Cmr5 and a Designed Minibinder: Predicting the Effect of Each Mutation

The target is Cmr5, the CRISPR type III-B/RAMP module-associated protein from Pseudothermotoga hypogea (the sequence may be one domain of it).

Target sequence: MRNLELEMARRAMEKVKEVANEAQSKQEYLTLARKLGSMIIQNGLIGTIAYLKNKSQGSVILGHLNELVSQQIPVDISKPESVPERDYFKVQAVALEASKWLKRYAEILLKE

Starting binder sequence, 63 residues: MSKKEKAERLIRLVILFLYHQLPYKLYQAKKKGKGGKKEKEEIIEMIRQKLPQNLKNIAILLN

Predicted starting complex, target first:
Amino acid sequence: MRNLELEMARRAMEKVKEVANEAQSKQEYLTLARKLGSMIIQNGLIGTIAYLKNKSQGSVILGHLNELVSQQIPVDISKPESVPERDYFKVQAVALEASKWLKRYAEILLKE
Amino acid sequence: MSKKEKAERLIRLVILFLYHQLPYKLYQAKKKGKGGKKEKEEIIEMIRQKLPQNLKNIAILLN
């Protein structure tokens, strides 16, 4: 595993651990984490962000996704209008990879 | 950044995504032997039908 992938995995685990330690809505987070990758593929980055903003745990997982992406690309996807066109597909690809780690740890740590 | 400028940037990103979706879906249909004129038109219409939802998504992000 390359160093950047290891750092992403470690950070994803940390973020999902925070959800596991909170008293609220772990199951909504897990549900969103399971859908996140397919949403990015089918609806694109912009559509995914819009969907998350309408869900009660959506801002939480969007924040986690943003932290993971920003470790590799200096963008703030919570402000998607700030993503340069030239970087759009790179950012979307990194977000997809991040979603896979968040899903993996959510299934390990939040399934009950 | 003004609301109008944010909308314009988001529209460009959505168009970029949708533009990329067309050749990808046409290629997949052709691989399955479904690359005829009717299937191409159905894929184009499917992508065109995504535009209203994408405009709603942009409106959500502007609020």
């Amino acid at each position: 595993m390359r160093n950047l992938e290891l750092e992403m995995a470690r950070r994803a685990m940390e973020k999902v651990k925070e959800v596991a330690n909170e008293a609220q809505s772990k199951q909504e987070y897990l549900t969103l984490a399971r859908k996140l990758g397919s949403m990015i593929i089918q609806n694109g980055l912009i559509g995914t962000i819009a969907y998350l903003k309408n869900k009660s745990q959506g801002s939480v997982i969007l924040g986690h996704l943003n932290e993971l992406v920003s470790q590799q690309i200096p963008v703030d996807i919570s402000k998607p209008e700030s993503v340069p066109e030239r970087d759009y597909f790179k950012v979307q690809a990194v977000a997809l990879e991040a979603s896979k780690w968040l899903k993996r740890y959510a299934e390990i740590l939040l399934k009950e | 950044m003004s609301k109008k400028e944010k909308a314009e940037r988001l529209i460009r990103l959505v168009i970029l995504f949708l533009y990329h979706q067309l050749p990808y879906k046409l290629y997949q249909a052709k691989k399955k032997g479904k690359g005829g004129k009717k299937e191409k038109e159905e894929i184009i219409e499917m992508i065109r039908q995504k535009l209203p939802q994408n405009l709603k998504n942009i409106a959500i992000l502007l609020n």

Every structure and every effect described here is computed, not measured: the effects rest on how a structure prediction model scores the interface.

Round 1. Evaluate how R9E/I60V affects this binder compared with the current lead, which for now is the starting design. R9 sits on the binder's first helix and packs against the target's E81. I60, near the end of the second helix, packs against the target's N54.

Result: It probably underperforms the current lead, and by a wide margin, so the starting design stays. The model no longer places the binder confidently, so neither new side chain has contacts worth reading. A likely factor is charge: R9E sets a negative side chain where a positive one had faced the negative E81. The pair was tested together, so I60V cannot be cleared.

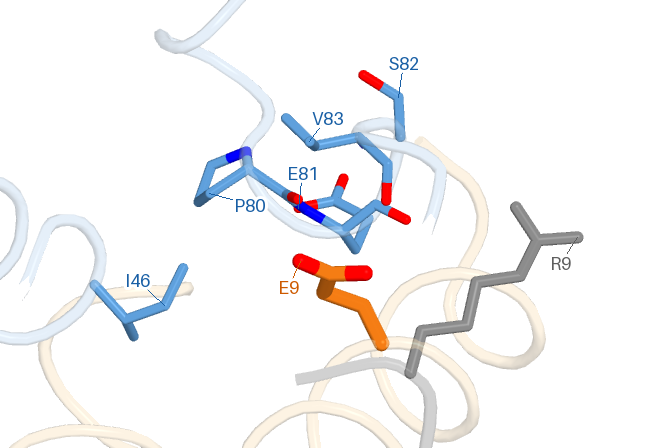
R9E laid onto the earlier design's pose, near target residues P80, E81 and V83, with the old side chain gray, the new one orange and the target's residues blue. These views use one predicted model apiece and draw its polar contacts as dashes; the discussion ignores those that don't recur across predictions.

Round 2. Does K6G/F17Y make this binder a better binder? Both positions are on the first helix. K6 packs against the target's E81, while F17 packs against the target's N43, G44 and Y88.

Result: No, a much worse one by prediction, and the starting design remains the current lead. G6 has almost no contact left with E81. Y17 keeps all three of its partners, and its side chain adds hydrogen bonds to the target's backbone at Q42 and G44. The loss of lysine's positive charge beside E81 may therefore matter more than the change at 17, though the pair does not prove it.

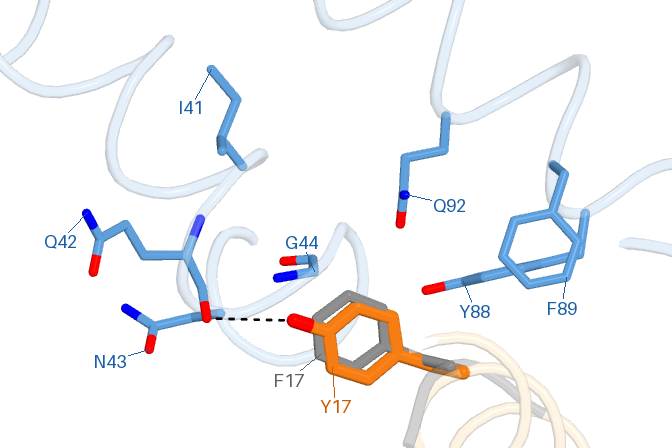
F17Y, with target residues Q42, N43, G44 and Y88 among those drawn.

Round 3. Does the P52V/N54Q variant outperform the current lead at binding? Both positions lie on the second helix, and neither P52 nor N54 has a steady contact with the target.

Result: Yes, it is predicted to outperform, and it becomes the current lead. V52 still touches nothing steadily, but the side chain of Q54 now hydrogen-bonds to the target's backbone at N43 and G47. Elsewhere, L10 adds packing on the target's I46 and F17 on its Q42 and Q92, while L61 lets go of P80. Glutamine is longer than asparagine, which may be how it reaches the target; how much of the gain belongs to P52V is unknown.

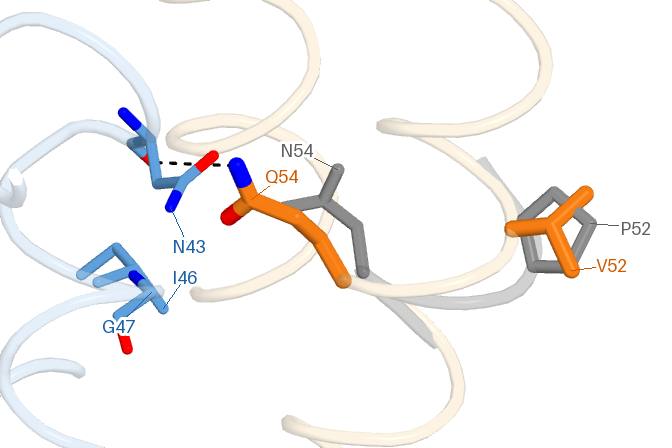
P52V and N54Q, with target residues N43, I46 and G47.

Round 4. What happens to binding in the L10M/F17W/Q21V variant? All three positions are on the first helix. L10 packs on the target's I46, P80 and E81. F17 packs on its Q42, N43, G44, Y88 and Q92. The side chain of Q21 hydrogen-bonds to the backbone of I41 and Q42.

Result: It likely stays put, so the current lead is kept. M10 holds all of L10's contacts. W17 packs only on N43 and G44, but its side chain gains a hydrogen bond to the backbone of Q42. V21 has little contact left, as expected of a side chain that cannot hydrogen-bond. Gains and losses may roughly cancel here.

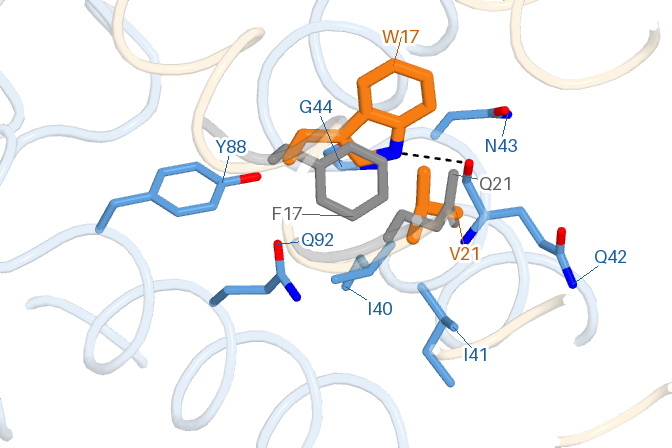
F17W and Q21V, with target residues I41, Q42, N43 and G44 among those drawn.

Round 5. Does the F17M/K50F variant bind the target less well than the current lead? F17 packs on the target's Q42, N43, G44, Y88 and Q92. K50, on the second helix, uses its side chain to hydrogen-bond to the backbone of Q42.

Result: Yes, far less well by prediction, and the current lead stands. M17 packs only on the target's I46 and Y88, and F50 finds no steady partner. Q21 also loses its hydrogen bond to the backbone of Q42. Phenylalanine cannot replace the hydrogen bond lysine made, which may contribute, but the two mutations cannot be separated.

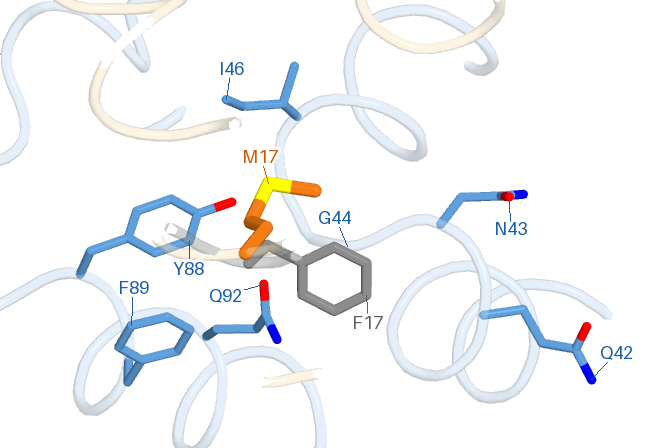
F17M, with target residues N43, G44, I46 and Y88 among those drawn.

Round 6. Evaluate how K25Y/Q54N affects this binder compared with the current lead. K25, toward the end of the first helix, hydrogen-bonds to the target's Q42. Q54 hydrogen-bonds to the target's backbone at N43 and G47.

Result: It probably matches the current lead, which is retained. Y25 has no steady contact, and N54 only grazes N43 and G47, plausibly because asparagine is shorter. K50 picks up a hydrogen bond to N43, while F17 loses Q42 and Q92. The contacts do not explain why the prediction holds level, but they warn against treating the bonds of Q54 as indispensable.

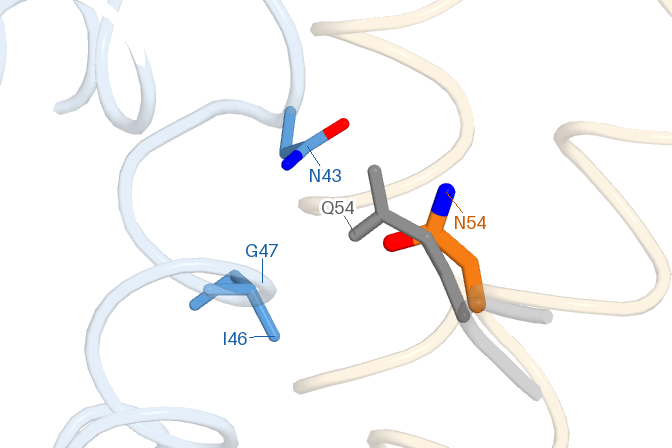
Q54N, with target residues N43, I46 and G47.

Round 7. Does K6M/L13W make this binder a better binder? K6 packs on the target's E81. L13, in the middle of the first helix's contact face, packs on I46, E85 and Y88.

Result: No, a worse one by prediction; the current lead does not change. M6 still packs on E81, without the charge. W13 packs on the target's L45, I46, P80, V83 and Y88 and hydrogen-bonds to Q92. Its neighbours pay, though: L10 loses I46, L16 loses F89 and F17 loses Y88. Tryptophan is much larger than leucine, so crowding is a reasonable inference.

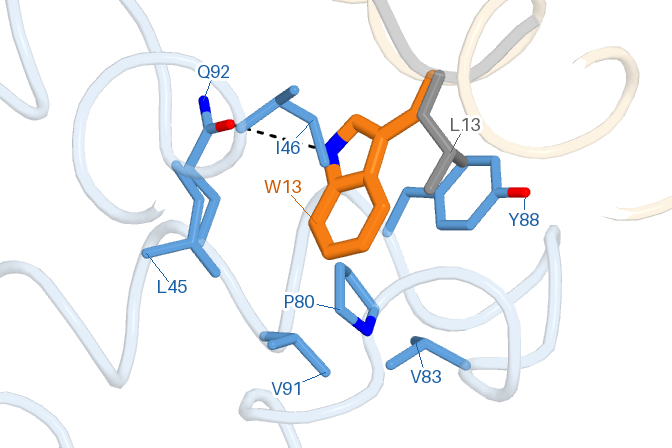
L13W, with target residues I46, P80, V83 and Y88 among those drawn.

Round 8. Does the L16Y/K50Q/N57M variant outperform the current lead at binding? L16 packs on the target's Y88 and F89, K50 hydrogen-bonds to the backbone of Q42, and N57, on the second helix, packs on A50.

Result: No, it is expected to underperform, and the current lead stays. Y16 keeps Y88 and F89 and adds E85. Q50 preserves the hydrogen bond to the backbone of Q42. M57 spreads over the target's G47, A50 and Y51, while Q54 loses its bond to G47. Most contacts are kept or extended, so they do not account for the drop.

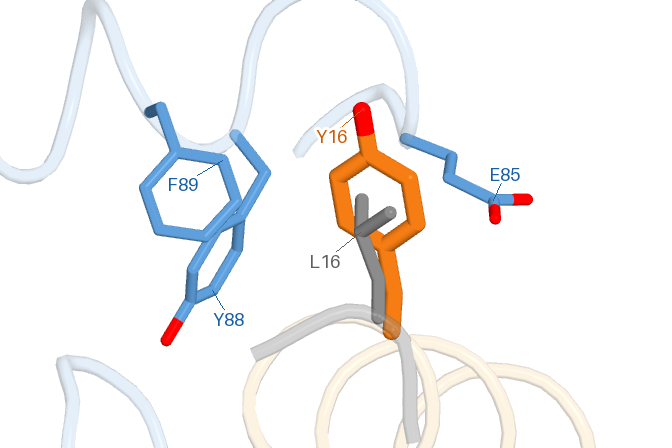
L16Y, with target residues E85, Y88 and F89.

Round 9. What happens to binding in the R9Y/L61D variant? R9 packs on the target's E81. L61, near the binder's C-terminal end, packs on A50 and K53.

Result: It likely goes down, and steeply, so the current lead is unchanged. As with R9E/I60V, the model cannot settle on a placement, and no new contacts can be trusted. L61D swaps a greasy side chain for a charged one next to the target's A50, which is a plausible cost, but R9Y also removes a positive charge and may share the blame.

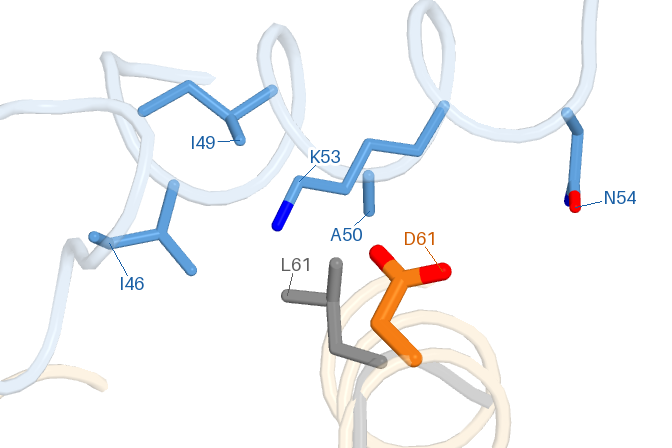
L61D laid onto the earlier design's pose, with target residues I49, A50 and K53 among those drawn.

Round 10. Does the H20N/L51F/N57D variant bind the target less well than the current lead? H20, on the first helix, packs on the target's F89. L51, on the second, has no steady contact. N57 packs on A50.

Result: No, it is predicted to bind better, and it takes over as the current lead. The contacts barely register the change: N20 still packs on F89, D57 still packs on A50, and F51 touches nothing steadily. L10 even loses I46, and Q54 loses its bond to G47. The contacts leave the gain unexplained, and it belongs to the three mutations jointly.

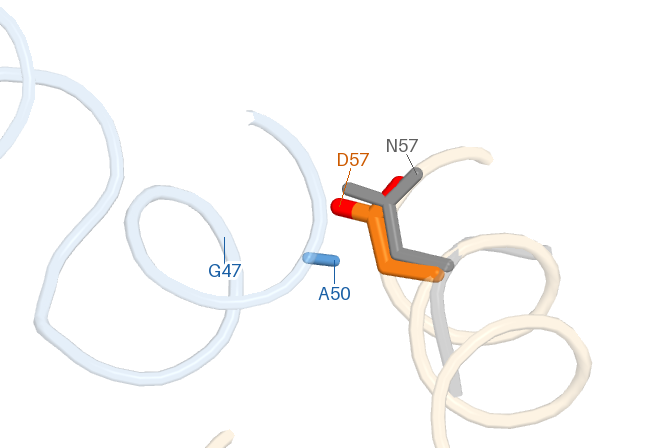
N57D, with target residues G47 and A50.

Round 11. Evaluate how Q28E/K37E affects this binder compared with the current lead. Q28 is near the end of the first helix and K37 near the start of the second. Neither has a steady contact with the target.

Result: It probably matches the current lead, which carries on. E28 and E37 are equally free of contacts. Changing charge at positions this far from the target seems to matter little.

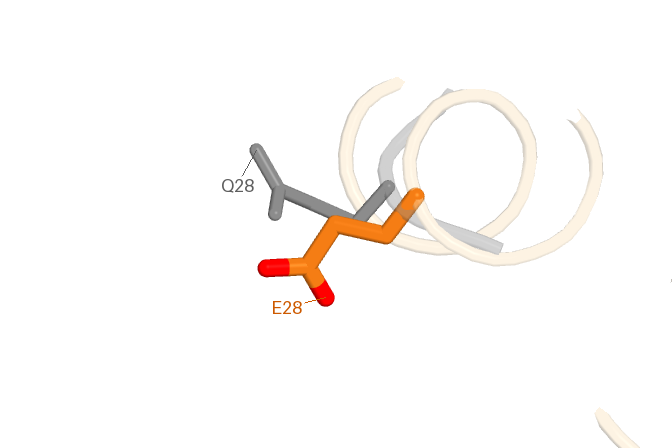
Q28E, with no target residue close enough to be drawn.

Round 12. Does Q28E/Q49R make this binder a better binder? Q28E returns with a different partner. Q49 is on the second helix, next to K50, but has no steady contact of its own.

Result: No, it's predicted to be no different, and the current lead is kept. Neither E28 nor R49 meets the target, which fits the flat outcome.

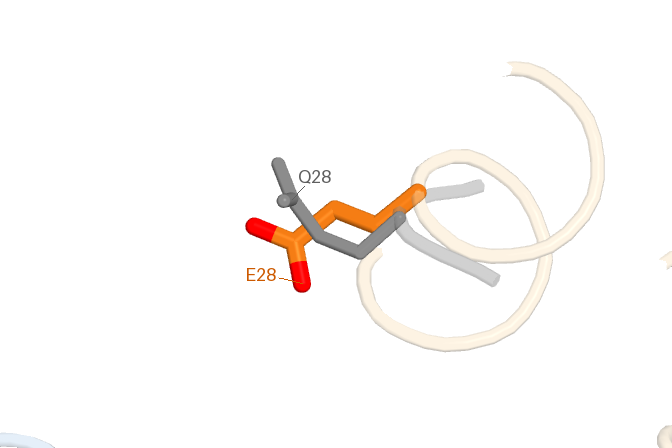
Q28E again, with no target residue close enough to be drawn.

Round 13. Does the R12Y/L16V variant outperform the current lead at binding? R12 packs on the target's E85 and forms a salt bridge with it. L16 packs on Y88 and F89.

Result: No, the prediction is that it underperforms, so the current lead holds. Y12 still packs on E85 and hydrogen-bonds to it, but tyrosine has no positive charge with which to keep the salt bridge, a likely part of the loss. V16 packs on E85 and F89 but no longer on Y88, so the smaller side chain at 16 may contribute too.

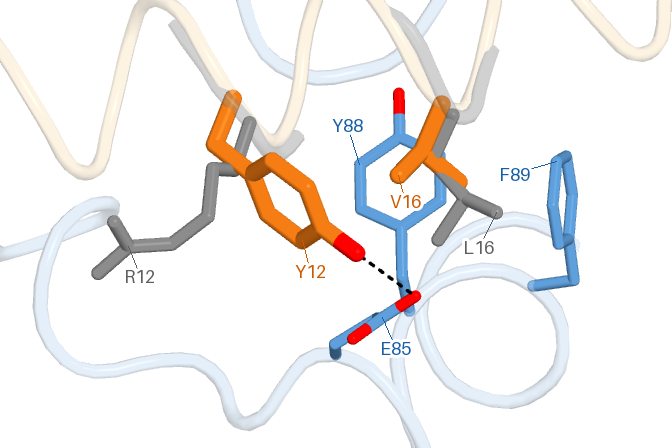
R12Y and L16V, with target residues E85, Y88 and F89.

Round 14. What happens to binding in the V52F/D57N variant? V52 has no steady contact, and D57 packs on the target's A50. D57N restores the starting residue at that position.

Result: It likely goes down, and the current lead stays in place. F52 still has no steady contact, and N57 packs on A50 just as D57 did. L10 regains I46, while Q21 loses its hydrogen bond to the backbone of Q42. That same bond was lost in K25Y/Q54N without a predicted penalty, so the contacts offer no firm explanation.

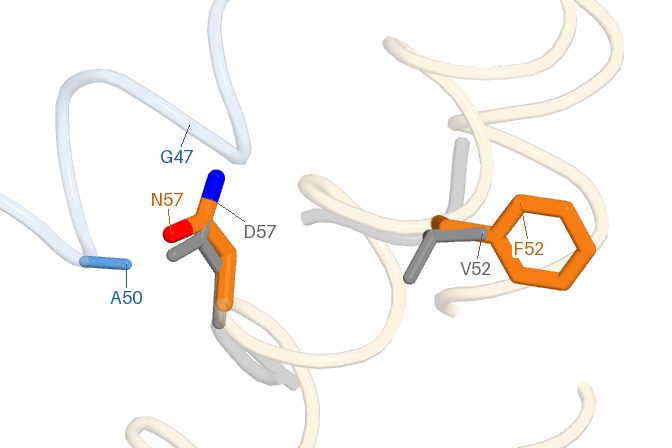
V52F and D57N, with target residues G47 and A50.

Round 15. Does the K6A/L13R variant bind the target less well than the current lead? K6 packs on the target's E81, and L13 packs on I46, E85 and Y88.

Result: Yes, less well by prediction, and the current lead remains. A6 still touches E81. R13 hydrogen-bonds to the target's backbone at P80 and V83 and packs on Y88, but gives up I46 and E85. L16 and F17 both lose Y88. A charged side chain is a poor substitute for leucine against greasy I46, which may explain part of the drop; K6A could supply the rest.

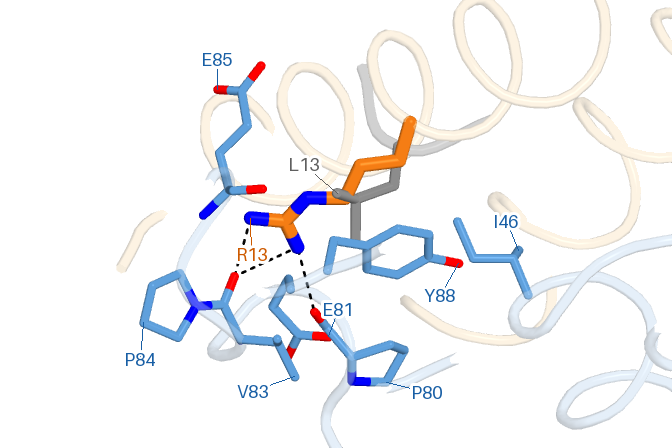
L13R, with target residues I46, P80, V83 and Y88 among those drawn.

Round 16. Evaluate how P23K/Q49R affects this binder compared with the current lead. P23 is on the first helix and Q49 on the second, and neither has a steady contact with the target.

Result: It probably outperforms the current lead and replaces it. K23 and R49 still make no steady contact, so any benefit is indirect. Proline fits poorly within a helix, so P23K may help the binder hold its shape. Q49R made no predicted difference alongside Q28E, which points toward P23K without proving it.

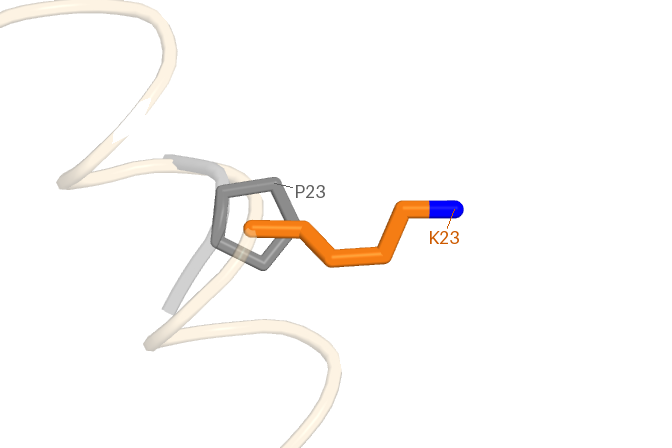
P23K, with no target residue close enough to be drawn.

Round 17. Does L13Y/L61D make this binder a better binder? L13 packs on the target's I46, E85 and Y88, and L61 packs on A50 and K53.

Result: No, a far worse one by prediction, so the current lead stays. Y13 keeps every contact of L13 and hydrogen-bonds to the backbone of V83 and E85. D61 forms a salt bridge with K53 but loses A50. Meanwhile L16 and F17 lose Y88, and R12 loses its packing on E85. The new salt bridge apparently does not repay the greasy contact lost at 61, though L13Y may also do harm.

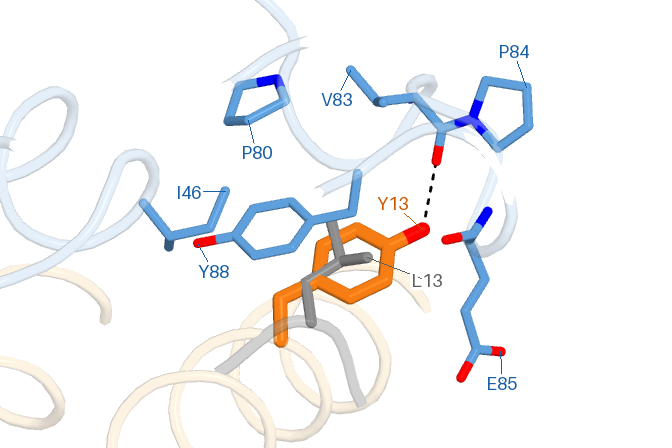
L13Y, with target residues I46, V83, E85 and Y88 among those drawn.

Round 18. Does the R9A/L10F/L16K variant outperform the current lead at binding? R9 packs on the target's E81, L10 on P80 and E81, and L16 on Y88 and F89.

Result: No, it is predicted to underperform badly, and the current lead is kept. A9 no longer reaches E81 and barely meets E85. F10 keeps P80 and E81 and adds I46. K16 holds F89 but loses Y88. Alanine is short and uncharged, so the lost pairing with E81 is a likely factor, but three mutations share this result.

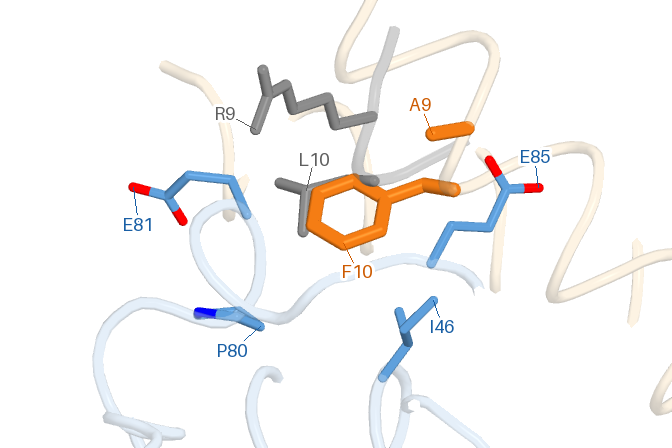
R9A and L10F, with target residues I46, P80, E81 and E85.

Round 19. What happens to binding in the L16F/D57F variant? L16 packs on the target's Y88 and F89, and D57 packs on A50.

Result: It likely goes down, and the current lead is not replaced. F16 keeps Y88 and F89 and adds E85. F57 packs on N43, G47 and A50, and I60 gains A50, while F17 loses Q92. With more contacts gained than lost, the contact picture does not explain the drop.

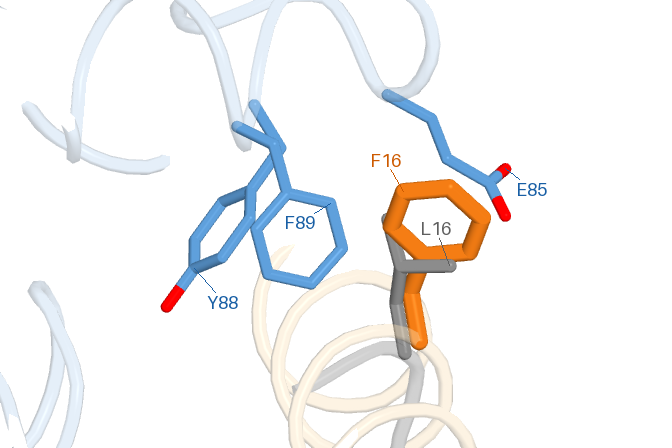
L16F, with target residues E85, Y88 and F89.

The best design overall is therefore the P23K/Q49R variant from round 16, which also carries P52V/N54Q and H20N/L51F/N57D. It is predicted to be far better than the starting design.

Final binder sequence: MSKKEKAERLIRLVILFLYNQLKYKLYQAKKKGKGGKKEKEEIIEMIRRKFVQQLKDIAILLN

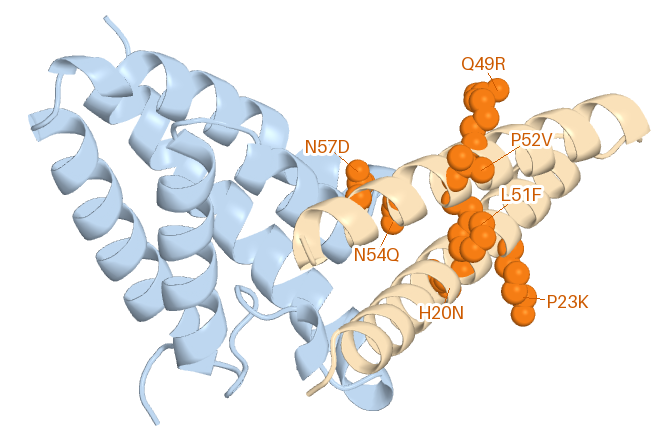
The whole final complex, with the target pale blue, the binder pale orange and the side chains that differ from the start shown as orange spheres.

What does this target want from a binder? The predictions favor positive side chains at binder positions 6, 9 and 12, facing the target's acidic E81 and E85. Every replacement tried there fell, most sharply in the sets that changed R9, though always with partner mutations.

Beside that charged edge, they favor leucine at 13 and 16, against I46, Y88 and F89. Larger, smaller and charged substitutes all came in weaker sets, even when they gained contacts. Position 10 seems to accept methionine. Position 17 suits a large aromatic side chain: tryptophan held level in its set, whereas methionine was part of a steep drop. Tyrosine was too, but alongside K6G, so it remains unsettled.

On the second helix, L61 looks best left greasy against A50 and K53, since both sets with L61D fell sharply. Position 50 wants a side chain that can hydrogen-bond to the backbone of Q42, and Q54 can add bonds nearby, though it may not be essential. Aspartate at 57 belongs to a gaining set, and all later replacements there to falling ones.

Away from the target, replacing the helix prolines at 23 and 52 accompanied gains, while 28, 37 and 49 appear tolerant. Above all, the predictions advise against judging a mutation by its contacts alone: several variants gained contacts and still ranked lower.